The target is the addiction module antidote protein, HigA family, from Hyphomicrobiales.

Target sequence: MTLSILPPVHPGEILREEYLVPLNMSAGALAKELNVPRTRIERLAKEYTSLTPDTALRLAKFFRTTPEFWMNMQASYDLKTEAAAIKDELAEIHELEAA

Starting minibinder: KKKKKKEEDEIFARFHLRTFLNFAQRTIRRLSSYDESDEDDEDIIDDVIQFIEILIQLFQQFIQFVIRSQ

Backbone model:
Amino acid sequence: MTLSILPPVHPGEILREEYLVPLNMSAGALAKELNVPRTRIERLAKEYTSLTPDTALRLAKFFRTTPEFWMNMQASYDLKTEAAAIKDELAEIHELEAA
Amino acid sequence: KKKKKKEEDEIFARFHLRTFLNFAQRTIRRLSSYDESDEDDEDIIDDVIQFIEILIQLFQQFIQFVIRSQ
Repeated sequence: MTLSILPPVHPGEILREEYLVPLNMSAGALAKELNVPRTRIERLAKEYTSLTPDTALRLAKFFRTTPEFWMNMQASYDLKTEAAAIKDELAEIHELEAA
Repeated sequence: KKKKKKEEDEIFARFHLRTFLNFAQRTIRRLSSYDESDEDDEDIIDDVIQFIEILIQLFQQFIQFVIRSQ
């Protein structure tokens, strides 16, 4: 059951839609600029894999962003995705009570 | 330092502004397709928090280069 009308934003969507497409840059061209295998960028841009700190640092250098921009986005995506997946389990955990 | 560095900062300020505006437009488009039935309030706030965080960070990147180009 999905209740979210705004599915979480994967860093691959941002890379693809806000960076690669507007710059008319292929995943392979970016991989060459970042000195990483083409498949790493292809899988990321297709949202098949998570963004790692290594990739975040390289993207931040090349696009002149902070690395935290990419890592925070991945963390938020993971948290929203996991929260949906374990919603019933979380409901069974009682909050700490104030003293 | 030199005119070329100031021009690069201005170029990247515009680049980050364009990125911010493009993502803001896409976010507004997503929100305008939302059905305003009973299922909103707290759930909607949680759903939009990530989008707001991304918007803030994109805008901060733009501002950083505006400041550097002063």

All structures and effects described here come from computation, and none was measured in an experiment.

## Round 1: E8T

With E8T, predicted affinity decreases relative to the starting design. The binder's Glu8, in the first helix, only grazes the target's Arg64, and threonine does the same. The contacts don't explain the loss, though a negative charge near that arginine may help even without a steady pairing. Glu8 stays.

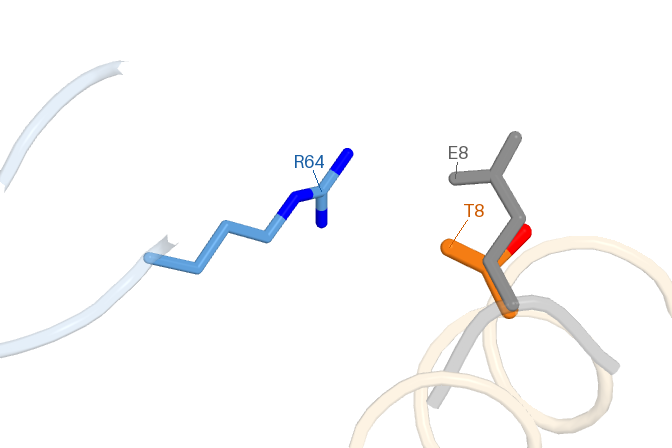
E8T near the target's Arg64, with the old side chain in gray, the new one in orange and the target in blue. These views use one predicted model apiece and draw its polar contacts as dashes; some don't hold up in repeat predictions, and the text doesn't count them.

## Round 2: D47N

The predicted effect of D47N is positive. In the binder's second helix, Asp47 hydrogen-bonds to the target's Ser4, rests against Leu6 and forms a salt bridge with Lys80. Asn47 keeps only the Leu6 contact and adds a hydrogen bond to that residue's backbone. The binder's Tyr34 also reaches Leu6, while its Asp46 loses a backbone hydrogen bond to Lys80.

An amide can donate hydrogen bonds where a carboxylate cannot, which may suit the exposed backbone of this target loop. This design becomes the current lead.

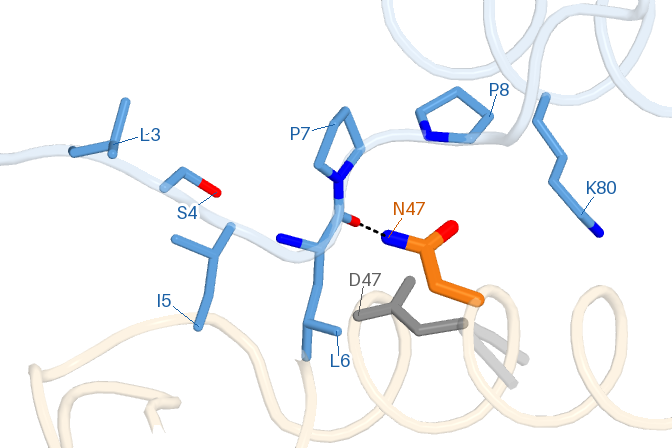
D47N with the target's Ser4, Leu6, Lys80 and nearby loop residues.

## Round 3: T19N and L58V

Together, T19N and L58V cause a large decrease in predicted affinity. In the current lead, the binder's Thr19 sits against the target's Tyr19, and its Leu58 against the target's Phe69. The mutant cannot be placed on the target with confidence, so its contacts are unknown. A more polar residue at 19 or a shorter one at 58 could spoil the fit against these rings, but the two can't be separated. Neither is kept.

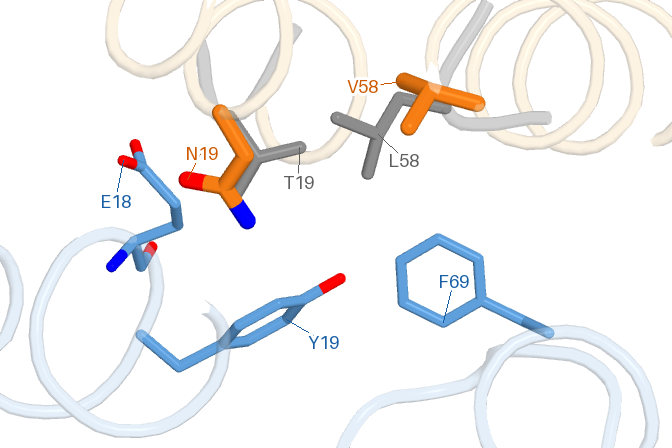
T19N and L58V with the target's Glu18, Tyr19 and Phe69.

## Round 4: F65N

Predicted affinity decreases with F65N. Late in the binder's second helix, Phe65 lies against the target's Arg64, which asparagine hardly reaches. New contacts elsewhere, including a salt bridge from the binder's Asp9 to Arg64, do not compensate. An aromatic face is a good partner for arginine, and a small neutral amide is probably a poor replacement. Phe65 remains.

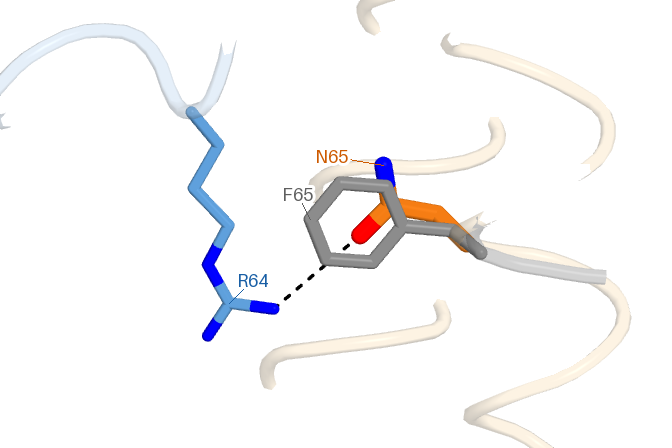
F65N beside the target's Arg64.

## Round 5: R26L and D35G

The pair R26L and D35G has a strongly negative predicted effect. From the first helix, the binder's Arg26 forms salt bridges with the target's Glu13 and Glu18 and leans on Glu17. Leucine merely brushes Glu13 and Glu18. Position 35, in the binder's loop, has no lasting target contact either way, although neighboring Ser37 and Glu39 gain some.

Removing a positive charge from an acidic patch is the likelier cause, but glycine could also loosen the loop. Both mutations are dropped.

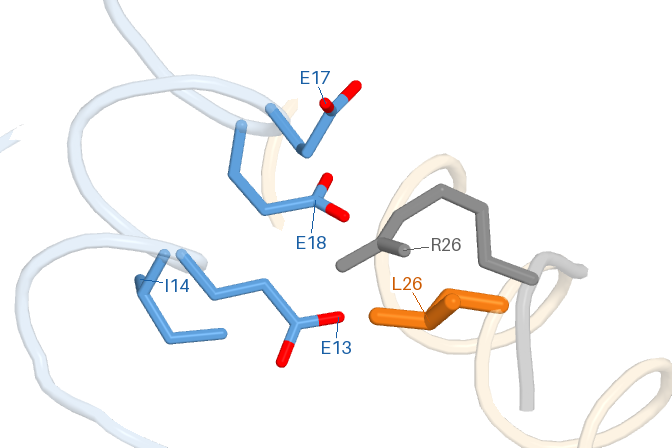
R26L with the target's Glu13, Ile14, Glu17 and Glu18.

## Round 6: H16L

On its own, H16L sharply decreases predicted affinity. The binder's His16, in the first helix, hydrogen-bonds to the backbone of the target's Arg64. With leucine there, no reliable bound arrangement emerges. Leucine's side chain cannot make that bond, which suggests that this polar contact helps position the helix. The current lead keeps His16.

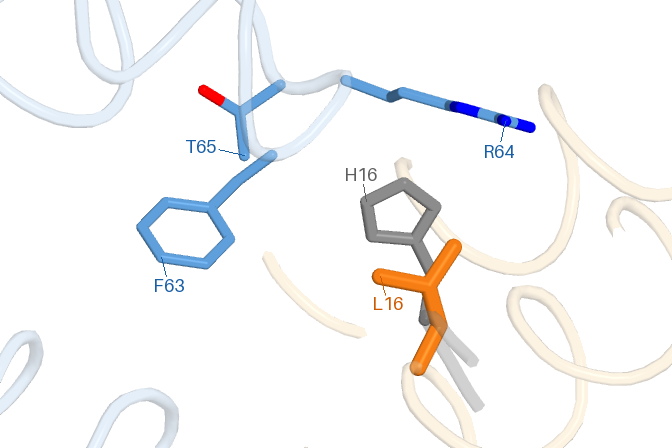
H16L with the target's Phe63, Arg64 and Thr65.

## Round 7: I44Y

I44Y leaves predicted affinity essentially unchanged. The binder's Ile44, early in the second helix, touches the target's Leu6, and so does tyrosine. There seems to be room for a ring, but the extra bulk and hydroxyl find no new partner. The mutation is not carried forward.

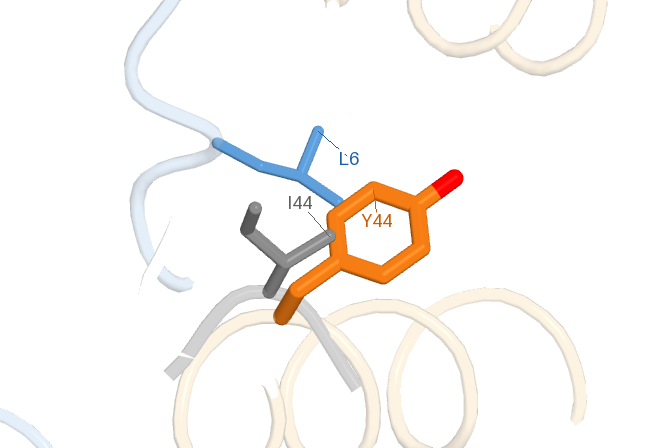
I44Y next to the target's Leu6.

## Round 8: F12D and F65Q

Combining F12D with F65Q decreases predicted affinity. Both binder phenylalanines rest against the target's Arg64. Asp12 keeps that contact and adds a salt bridge, whereas Gln65 makes only glancing contact. Meanwhile, the binder's Glu8 loses the salt bridge it makes to Arg64 in the current lead, and the binder's Arg68 brings a like charge close.

The new ion pair may thus only replace an old one while the aromatic surface disappears. Neither mutation can be blamed alone, and both are discarded.

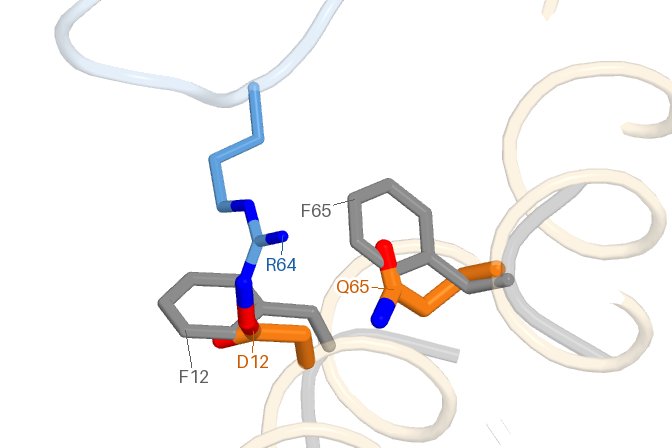
F12D and F65Q around the target's Arg64.

## Round 9: F51R

For F51R, predicted affinity increases. In the binder's second helix, Phe51 contacts the target's Leu6 and Val9. Arg51 retains both and adds a hydrogen bond to the backbone of Pro7. Nearby, the binder's Arg30 trades its salt bridge with the target's Glu13 for a hydrogen bond to the Ile5 backbone. The binder's Ser37 and Glu39 pick up contacts with the same target loop, while Tyr34 leaves Leu6.

Arginine's long stem can plausibly stand in for the ring while its tip donates to a backbone carbonyl. The current lead now carries D47N and F51R.

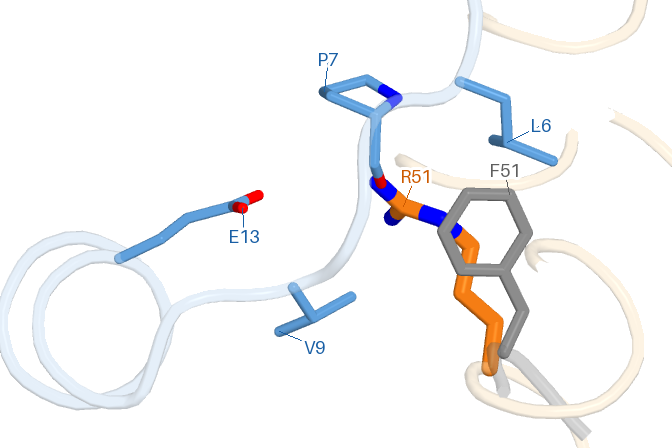
F51R with the target's Leu6, Pro7, Val9 and Glu13.

## Round 10: N47Q and Q61S

N47Q with Q61S gives a negative predicted effect. Like Asn47, the binder's Gln47 touches the target's Leu6, Pro7 and Pro8. It also reaches Lys80 but lacks the hydrogen bond to the Leu6 backbone, and the binder's Arg30, Ser37 and Glu39 lose contacts with that loop. Farther along the helix, Ser61 gives up Gln61's contact with the target's Thr65.

Glutamine may be too long at 47, serine too short at 61, or both. The current lead stands.

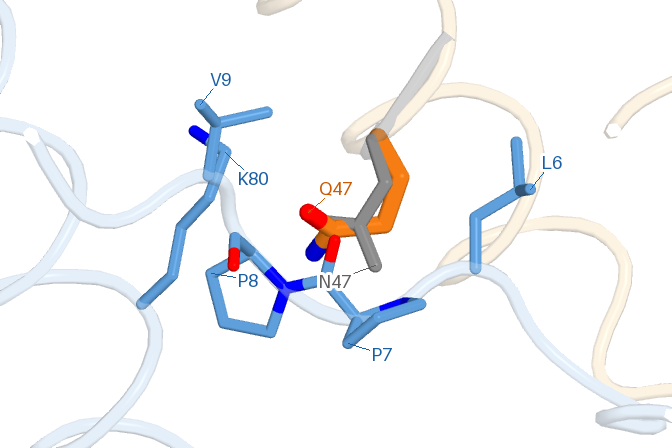
N47Q with the target's Leu6, Pro7, Pro8, Val9 and Lys80.

## Round 11: F15M

The predicted effect of F15M is about neutral. The binder's Phe15, in the first helix, nestles against the target's Tyr19 and Leu23. Methionine only skims Tyr19 and Phe63, while the binder's Thr19 gains contact with the target's Glu18. This nonpolar spot appears to tolerate a looser fit, but Phe15 is retained.

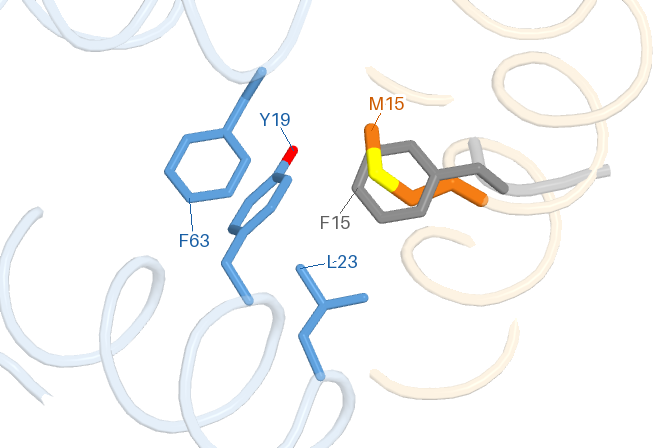
F15M with the target's Tyr19, Leu23 and Phe63.

## Round 12: D40W and D43E

Predicted affinity increases when D40W and D43E are made together. Position 40 is in the binder's loop and 43 is near the start of its second helix, and neither has steady target contact before or after. The binder's Arg30, Tyr34 and Ser37 even lose their contacts with the target's Ile5.

The contacts don't account for the gain. Glutamate's greater helix preference or a shift in the loop might contribute, but neither mutation is tested alone. Both join the current lead.

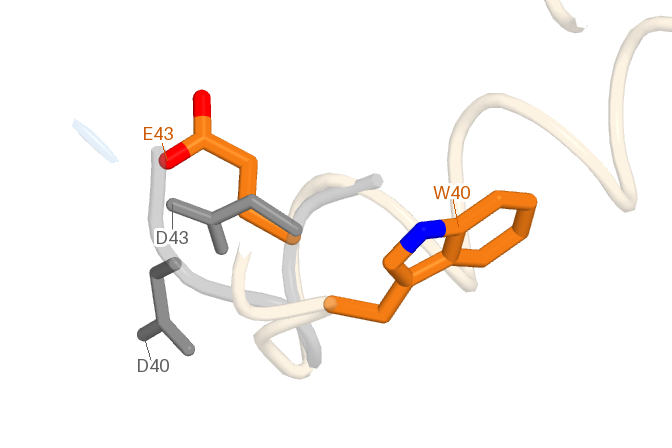
D40W and D43E, with no target residue near enough to be drawn.

## Round 13: D9S

D9S makes no appreciable difference to predicted affinity. In the current lead, Asp9 of the first helix has no persistent contact with the target, and serine has none either. Its salt bridge to the target's Arg64 in round 4 evidently isn't something this design relies on. Asp9 stays.

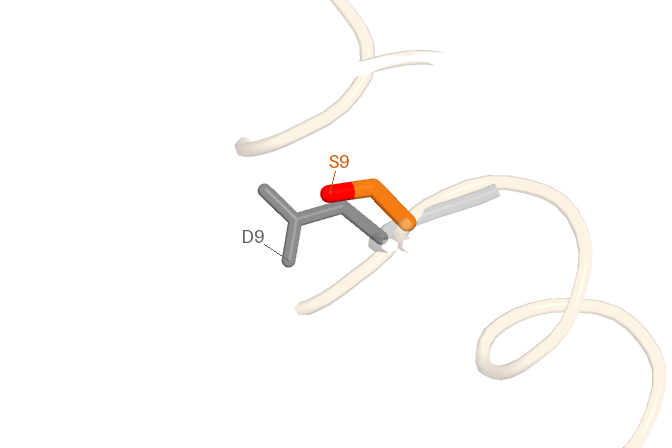
D9S, with no target residue within drawing range.

## Round 14: Q61E

Q61E has a negative predicted effect. The binder's Gln61 rests on the target's Thr65. Glutamate keeps this contact and hydrogen-bonds to both the side chain and backbone of Thr66. Other contacts reshuffle: the binder's Arg51 gains a salt bridge to the target's Glu13, but its Arg30, Ile44 and Gln50 lose packing against the target's Pro7, Leu6 and Ser76, respectively.

The cost of shielding a charge from water, or the lost packing, may outweigh the added bonds. Gln61 is kept.

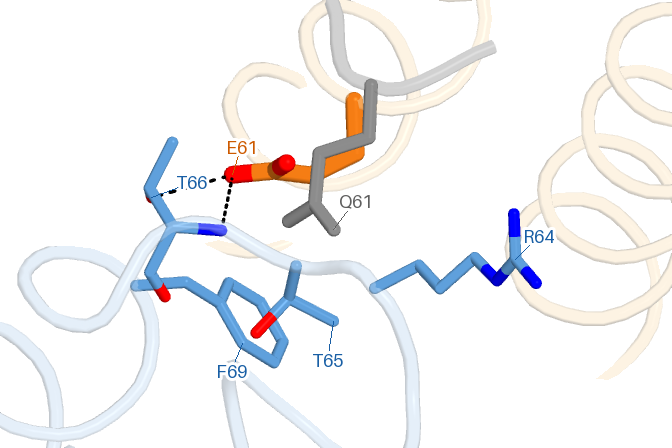
Q61E with the target's Arg64, Thr65, Thr66 and Phe69.

## Round 15: F65E

Predicted affinity holds roughly steady with F65E. The binder's Glu65 replaces the ring's packing against the target's Arg64 with a salt bridge. The binder's Asp9 also pairs with Arg64, and its Phe15 reaches the target's Phe63. Unlike the neutral amide in round 4, an opposite charge seems able to make up for the ring. With no gain, Phe65 stays.

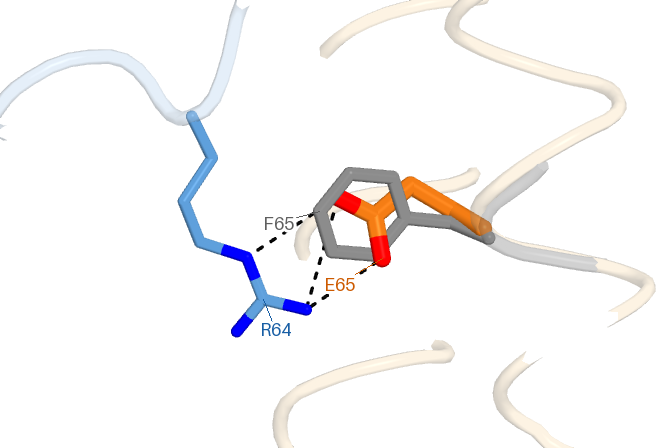
F65E facing the target's Arg64.

## Round 16: V48A

With V48A, there is little change in predicted affinity. Val48, in the binder's second helix, presses on the target's Leu6, which alanine scarcely touches. The binder's Arg30 and Arg51 lose contacts with the target's Pro7, while Arg30 regains its hydrogen bond to the Ile5 backbone. Other binder side chains also surround Leu6, perhaps making valine dispensable. The current lead is unchanged.

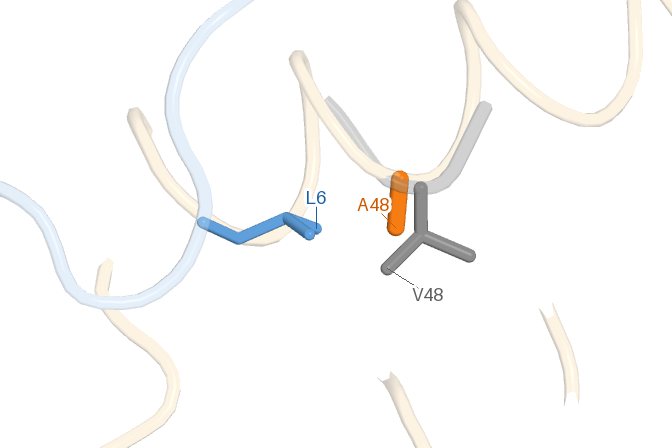
V48A beside the target's Leu6.

## Round 17: N22S and F65N

Made together, N22S and F65N decrease predicted affinity. The binder's Ser22 preserves Asn22's hydrogen bond to the target's Glu18, and Asn65 exchanges packing on the target's Arg64 for a hydrogen bond. The binder's Asp9 and His16 gain polar contacts, but its Phe23 loses a backbone hydrogen bond to Glu18, and packing on the target's Leu6 and Pro7 thins out.

F65N is also unfavorable alone in round 4, so it is the main suspect, though N22S may contribute. Neither is adopted.

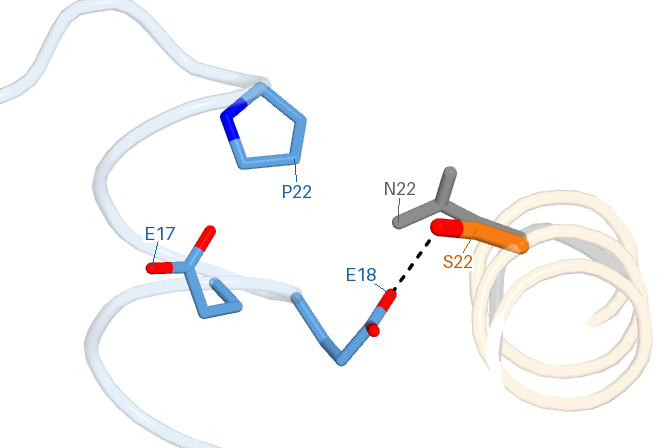
N22S with the target's Glu17, Glu18 and Pro22.

## The final design

The best design is the one from round 12, carrying D40W, D43E, D47N and F51R. Its predicted affinity is far higher than the starting design's, and its interface is modelled with confidence.

Final sequence: KKKKKKEEDEIFARFHLRTFLNFAQRTIRRLSSYDESDEWDEEIIDNVIQRIEILIQLFQQFIQFVIRSQ

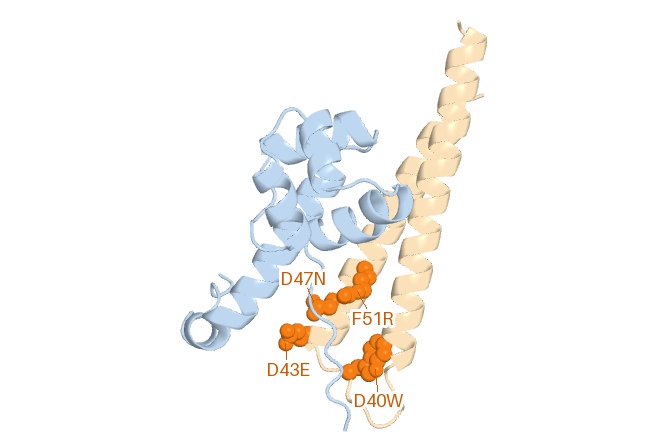
The final complex, with the target in pale blue, the binder in pale orange and side chains that differ from the start as orange spheres.

## What the predictions favor

Along the target's Leu6 to Val9 loop, the predictions favor side chains that pack while hydrogen-bonding to the backbone, namely Asn47 and Arg51 in the binder. Binder positions 44 and 48 are more forgiving, as is 15 on the other helix. Trp40 and Glu43 are favored as a pair, for unclear reasons.

Around the target's Arg64, the binder does best to keep His16 for its backbone hydrogen bond and an aromatic or acidic residue at 65, with Glu8 and probably Phe12 nearby. Neutral Gln61 suits the target's Thr65. The binder's Arg26 against the target's Glu13 and Glu18, Thr19 against Tyr19, and Leu58 against Phe69 also look worth preserving, although that evidence comes from paired mutations.

The predictions argue against leucine at binder position 16, threonine at 8, asparagine at 65 and glutamate at 61, and probably against removing the charge at 26. They also caution against giving up packing for extra polar contacts, which here does not reliably increase predicted affinity.